User: The target is a DNA-binding transcriptional regulator of the MarR family, from Actinomycetes, and the design is a 94-residue minibinder.

Target sequence: MTATPGFGNNLVYLSVLIQRRFTQLCAEHDLTNAQAHLLCLVKDRPHGMSELGPLLGLAKPGLSGLVDRTERRGLVQRCSAEHDRRACTVSSTPLGKEIGDALYADVAARLPGIVDQLSPADRRLLEELVAAVIGATASDPCRADGDPAP

Starting binder: SEALSRVGKMNRDELADALENDPELLIEAVRAAMRVLGMTDEDEFEDFKEQIDDLHERIKEARAAGDEEAVDSILDELLRVLAPFGMILALAAQ

In silico complex, binder last:
């Protein structure tokens, strides 16, 4: 017998609940989901525009619009590559790092509220099981594909 | 939403046809998926809309030229644009 369809669907529904809460927390920091993801990706190093598109799931017009709006807020900045003006990179500003860090601290503290309906015992069990699932893989949402786990 | 359900049921060939002939259906599906996720920022929606509009013009040119390789590339780009909504589309297809 195959796994029940109900569990798989419940995992998808859980992912939607997580995404809605994340979106809400982003909005409290005046960020869209895409801006939050951009800040996460560039927090530790600059990224080229051609690198960012695939990582963010954006085609060229959408990526340009995102970077423009985020730069207009002073959170990221475009920098010319030393050897090729067309090889633009995007980096975080000090303000962008501050806001990004504040958002992801808020996420860590408040996203678990999505399971507040569980008893304390059930919550502890869920935490252990989620950690077990993730512990065999990389779990940092800001990591590019292929980065090793910390 | 009906757009979300219709798009969620589409295979690759059906997506190509919709992108070429009914891009508004794809745009409506994206707006519906964004609403489910609580993504209400209009600039973010306009970014998705602009991407779909760009792909629409390019697939029309590729099909008029009989360029199957370009059509496949454009569809790969469309799937990347829709990827954030993949789980919502999958649920709506049920």
């Amino acid at each position: 017998m195959t796994a029940t369809p109900g569990f798989g669907n419940n995992l998808v529904y859980l992912s939607v609940l997580i995404q809605r809460r994340f979106t809400q927390l982003c909005a409290e920091h005046d960020l869209t989901n895409a801006q939050a993801h951009l800040l996460c990706l560039v927090k530790d190093r600059p990224h080229g525009m051609s690198e960012l598109g695939p990582l963010l799931g954006l085609a060229k017009p959408g990526l340009s619009g995102l970077v423009d709006r985020t730069e207009r807020r002073g959170l990221v900045q475009r920098c010319s590559a030393e050897h090729d003006r067309r090889a633009c990179t995007v980096s975080s500003t000090p303000l962008g790092k501050e806001i990004g860090d504040a958002l992801y601290a808020d996420v860590a503290a408040r996203l678990p509220g999505i399971v507040d309906q569980l008893s304390p015992a059930d919550r502890r069990l869920l935490e252990e099981l989620v950690a077990a699932v993730i512990g065999a893989t990389a779990s940092d949402p800001c990591r590019a594909d292929g980065d090793p786990a910390p | 939403s009906e757009a979300l359900s219709r798009v969620g049921k589409m295979n690759r060939d059906e997506l190509a046809d919709a992108l070429e002939n009914d891009p508004e259906l794809l745009i409506e599906a994206v707006r519906a998926a964004m609403r489910v996720l609580g993504m209400t920022d209009e600039d973010e929606f306009e970014d998705f809309k602009e991407q779909i509009d760009d792909l629409h013009e390019r697939i029309k040119e590729a099909r008029a030229a009989g360029d199957e390789e370009a059509v496949d590339s454009i569809l790969d780009e469309l799937l990347r644009v829709l990827a954030p909504f993949g789980m919502i589309l999958a649920l709506a297809a049920q």

Where does the binder sit?

Model: On a mostly helical site. One target helix presents N9, V12, Y13, V16, Q19, R20 and T23 to binder helices 3 and 6. Binder helix 4 and the loop before it meet target T32 to A34 and the stretch from L58 to R69. All structures and effects here are computed rather than measured, with each outcome drawn from a comparison of predicted interfaces.

User: What does the substitution E44D do to the binder?

Model: E44D is predicted to diminish binding. In helix 4, E44 rests against target T32 and hydrogen bonds to the backbone of target A34, whereas the variant cannot be placed reliably. Aspartate keeps the charge but is one carbon shorter, so it may fall short of that backbone.

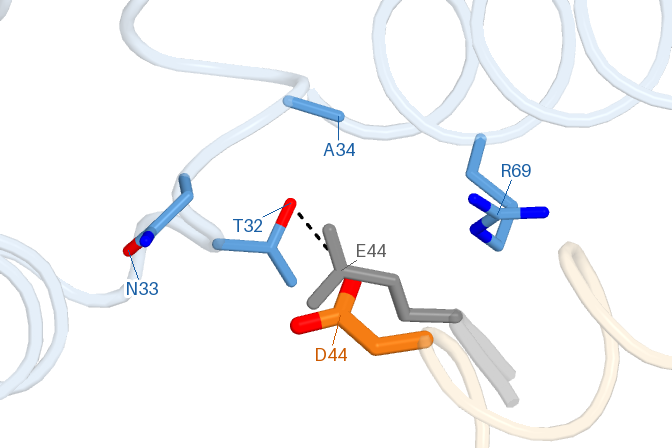
E44D beside target T32, N33, A34 and R69, with the old side chain gray, the new one orange and target residues blue. Dashes in these pictures mark polar contacts in a single prediction; the text goes by what most predictions agree on, which may be fewer bonds.

User: And E44Y?

Model: It is also predicted to bind worse than the start, with no trustworthy binding mode. Tyrosine has length, but ends in a bulky, neutral ring. The pair of results suggests that this spot suits both glutamate's reach and its carboxylate.

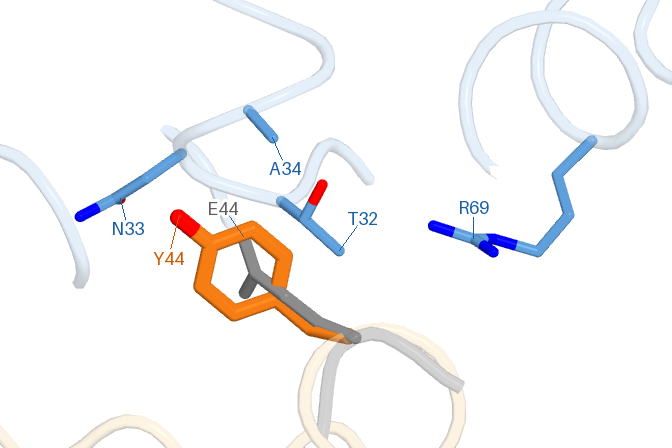
E44Y overlaid on the earlier design's pose, with target T32, N33, A34 and R69.

User: How does I88Y fare?

Model: I88Y is a poorer predicted binder. On helix 6, I88 makes a hydrophobic contact with target V16. Tyrosine may be too large for that space, though the variant's placement is too uncertain to show it.

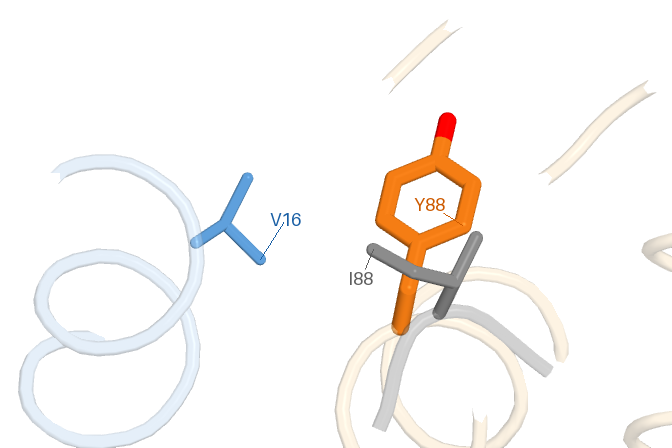
I88Y with target V16.

User: What about M39H with D54L?

Model: The pair is predicted to diminish binding. The binder's loop residue M39 lies against target N33, and its helix 4 residue D54 against target P61. With both replaced, no dependable complex emerges, and either substitution could be responsible.

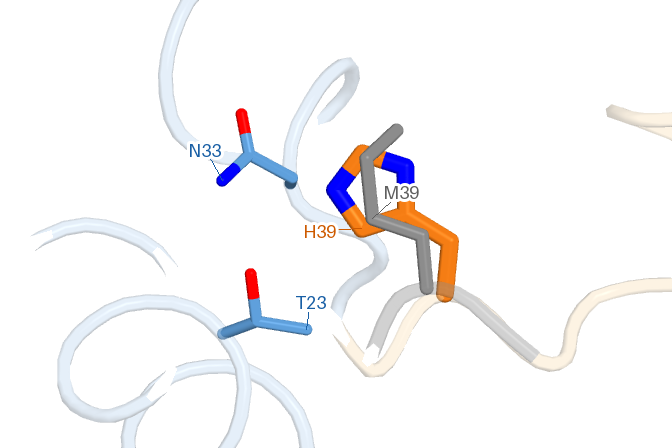
M39H with target T23 and N33.

User: What happens with R35Y?

Model: Predicted binding is about unchanged, so the start remains the best design so far. R35, in helix 3, only grazes target R20, and tyrosine makes no consistent contact. The position appears peripheral.

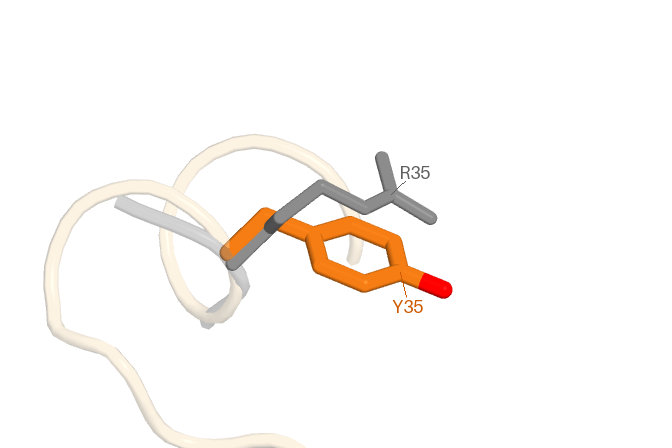
R35Y, with no target residue near enough to draw.

User: The next step combines E44T and F48V. What comes of it?

Model: This variant is predicted to bind worse, and its position on the target is unclear. Threonine probably cannot span the distance from binder position 44 to target A34. However, F48 in helix 4, which brushes target L58, shrinks at the same time, so the effects cannot be separated.

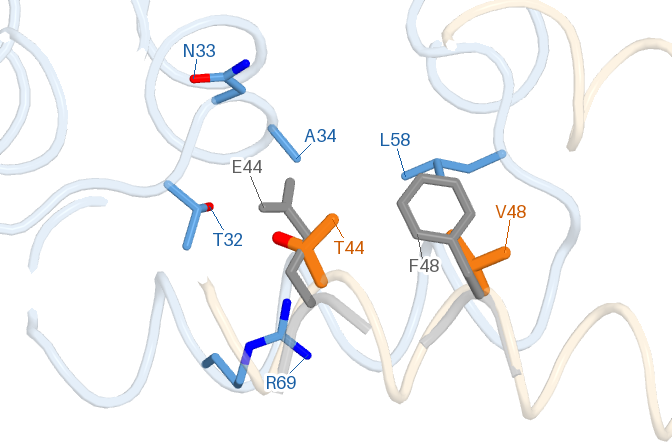
E44T and F48V overlaid on the earlier design's pose, with target T32, N33, A34, L58 and R69.

User: And V36F with D47Q?

Model: They give a poorer predicted binder with no reliable placement. Binder D47 sits against target G62 and forms a salt bridge with target R69, which neutral glutamine cannot reproduce. V36, in helix 3, hydrogen bonds to target R20 through its backbone, so a larger side chain offers that bond no obvious help. Either change may contribute.

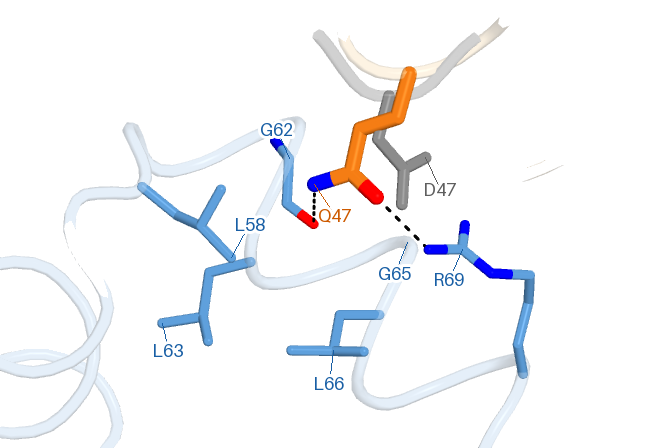
D47Q with target L58, G62, L63, G65, L66 and R69.

User: What do R35W and Q51Y do together?

Model: They leave predicted binding much the same and are not kept. Binder W35 skims target R20, as arginine does. In helix 4, Q51 contacts target L58, A59 and G62 and hydrogen bonds to the A59 backbone. Tyrosine retains only the packing against L58 and A59, where its ring may make up for the lost bond.

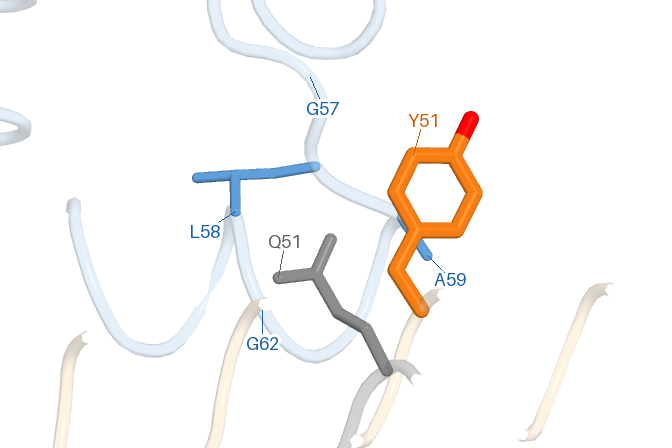
Q51Y with target G57, L58, A59 and G62.

User: How about D47E with D54N?

Model: That combination is predicted to diminish binding. The binder's two aspartates meet target G62, R69 and P61, while the variant has no well-defined pose. Both changes are conservative, which suggests that length at binder position 47, charge at 54, or both matter.

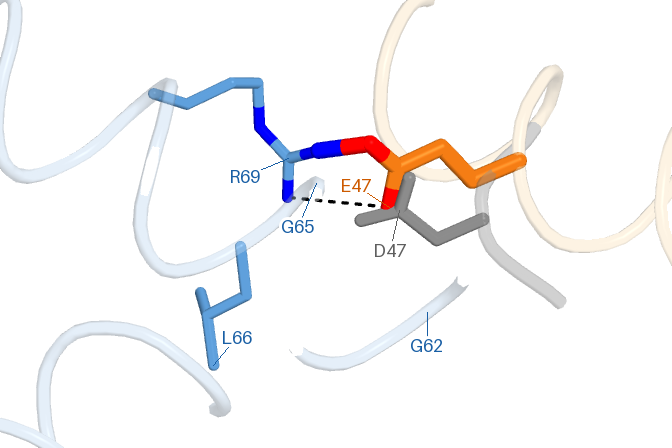
D47E with target G62, G65, L66 and R69.

User: And D47G with F48L?

Model: This design is predicted to bind worse, and its contacts cannot be read with confidence. Glycine removes the carboxylate that pairs with target R69 and tends to destabilize helices. F48L may add to the loss by altering the slight contact with target L58.

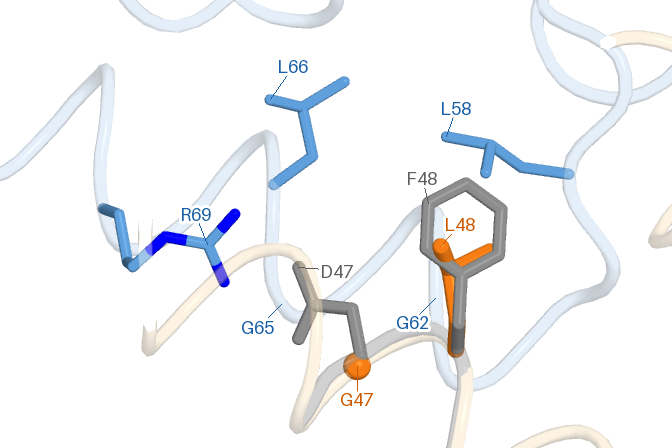
D47G and F48L overlaid on the earlier design's pose, with target L58, G62, G65, L66 and R69.

User: What is the effect of E44R with L91E?

Model: The result is a poorer predicted binder, without a settled position on the target. E44R reverses the charge beside target T32 and A34. L91E puts a charge where helix 6 has a leucine against target V12 and Y13. Both are plausible mismatches, and the start is still the best design so far.

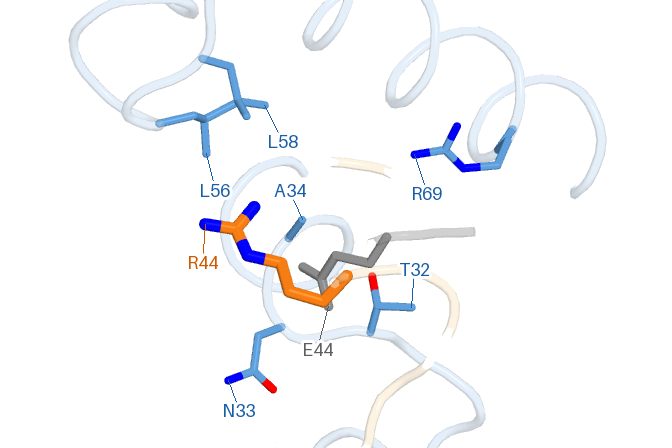
E44R with target T32, N33, A34, L56, L58 and R69.

User: What does E50A do?

Model: E50A is predicted to boost binding and gives the new best design so far. E50, in helix 4, has no stable contact with the target, while alanine lightly touches target P61. So faint a contact hardly explains the gain. Alanine may stabilize the helix, or suit the nonpolar proline better than a charged group does.

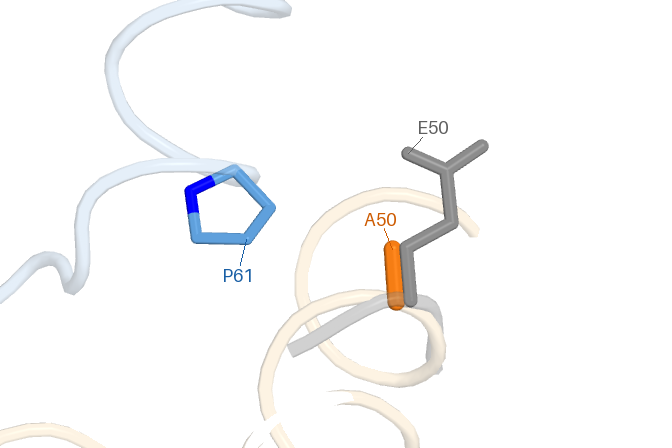
E50A with target P61.

User: Building on that, what about F48Y with M87A?

Model: This design is predicted to bind far better, and both substitutions are carried forward. Binder position 48 has no steady target contact just before or after this step. On helix 6, M87 leans on target V12, whereas alanine lightly touches target V12, S15, V16 and Q19, and the backbone of binder P84 gains a hydrogen bond to target Q19. The smaller side chain may let the binder settle closer, but neither substitution is tested alone.

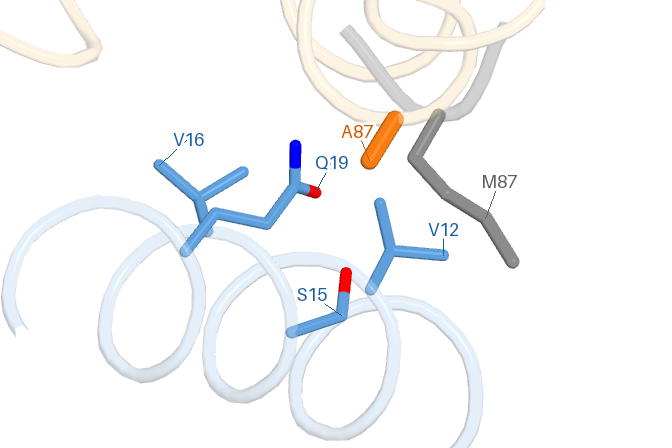
M87A with target V12, S15, V16 and Q19.

User: How do L37M and I88K fare?

Model: They are predicted to diminish binding sharply. In helix 3, M37 keeps leucine's contact with target Q19 and its backbone hydrogen bond to target T23. Binder K88, though, scarcely reaches target V16, and the bond from binder P84 to target Q19 disappears. Lysine looks the likelier cause, consistent with I88Y, although L37M cannot be cleared.

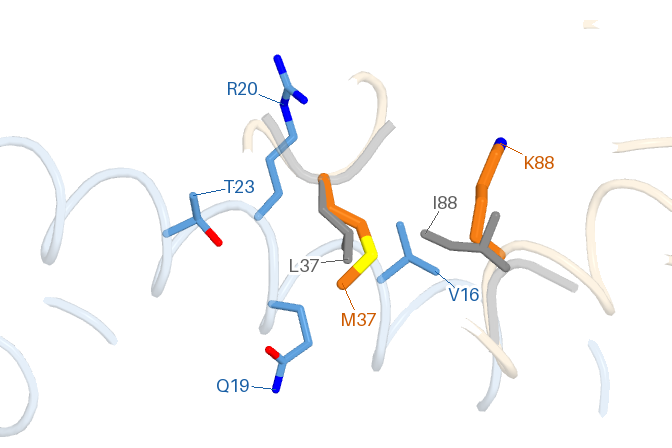
L37M and I88K with target V16, Q19, R20 and T23.

User: And Q51W with D54F?

Model: The variant is predicted to bind worse than the best design so far. Binder W51 stays against target L58 and A59 but loses the G62 contact and the hydrogen bond to the A59 backbone. Binder F54 fails to keep aspartate's contact with target P61. The larger rings thus give up contacts without finding new partners.

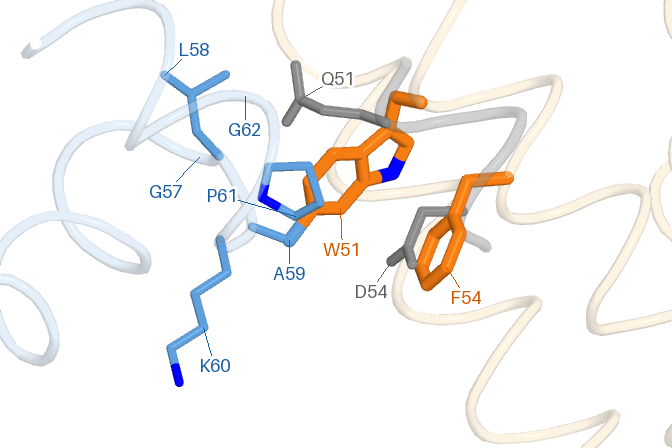
Q51W and D54F with target G57, L58, A59, K60, P61 and G62.

User: What about Q51S with A90Y?

Model: They make a far better predicted binder, which becomes the best design so far. Binder S51 loses target G62 but keeps the packing against L58 and A59 and the hydrogen bond to the A59 backbone. On helix 6, where A90 has no lasting contact, tyrosine lies against target N9 and V12 and hydrogen bonds to N9.

Binder D47, Y48 and A50 also gain packing against target L66, L58 and P61, respectively. Serine may let helix 4 sit closer while tyrosine extends the interface, but the credit belongs to the pair.

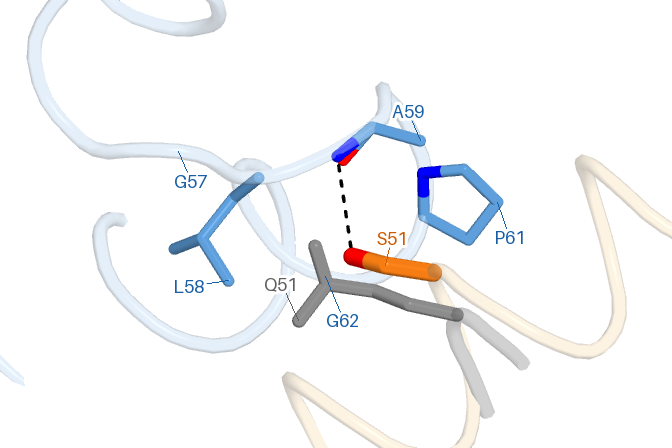
Q51S with target G57, L58, A59, P61 and G62.

User: What happens with E44Y and S51L?

Model: This step is predicted to diminish binding greatly, leaving no credible pose. Binder E44 and S51 hydrogen bond to the target backbone at A34 and A59. Leucine's side chain cannot make such a bond, and E44Y is unfavorable by itself in the starting design, so both may contribute.

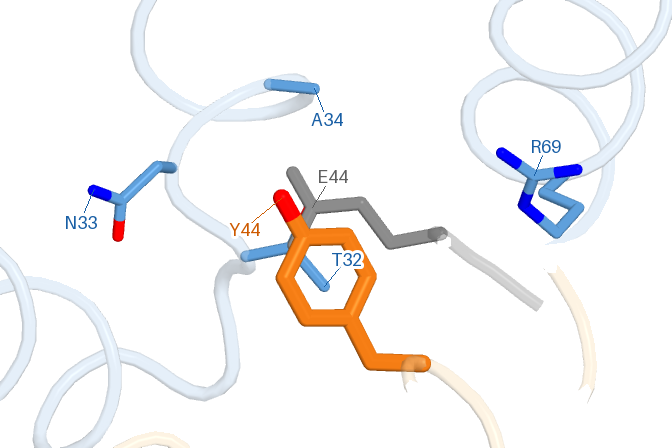
E44Y with target T32, N33, A34 and R69.

User: Which design is best overall?

Model: The one carrying F48Y, E50A, Q51S, M87A and A90Y. It is predicted to bind far better than the start, and its interface is modelled with confidence.

Final binder: SEALSRVGKMNRDELADALENDPELLIEAVRAAMRVLGMTDEDEFEDYKASIDDLHERIKEARAAGDEEAVDSILDELLRVLAPFGAILYLAAQ

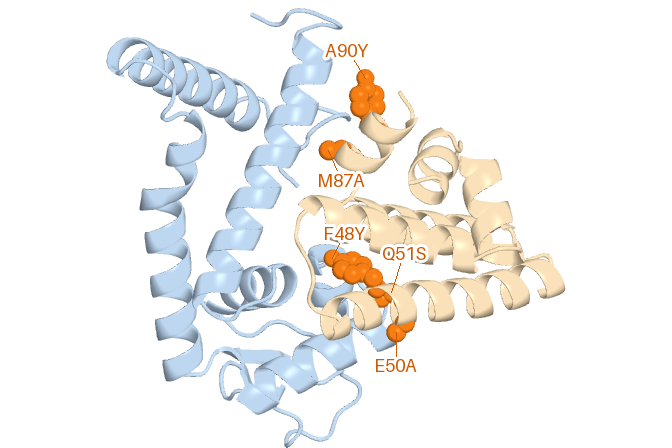
The whole final complex, with the target pale blue, the binder pale orange and side chains that differ from the start as orange spheres.

User: So what does this target want from a binder?

Model: On binder helix 4, the predictions favor precisely sized polar groups: glutamate at 44 for the backbone of target A34, aspartate at 47 for target R69, and serine at 51 for the backbone of target A59. Around them, binder Y48, a small A50 and D54 cover target L58, A59 and P61.

Facing the target helix from N9 to T23, they favor a small residue at binder position 87, tyrosine at 90, and aliphatic side chains at 88 and 91. Binder V36 and L37 add backbone hydrogen bonds to that helix, while binder M39, D41 and R80 contact target N33, T32 and P54. The choices at binder positions 48, 51, 87 and 90 rest on paired substitutions, so their individual worth is uncertain.

The predictions argue against replacing binder E44 or D47, against tyrosine at 88, and probably against charge at 88 or 91. Large rings at binder positions 35, 51 and 54 bring no predicted gain in the variants tried.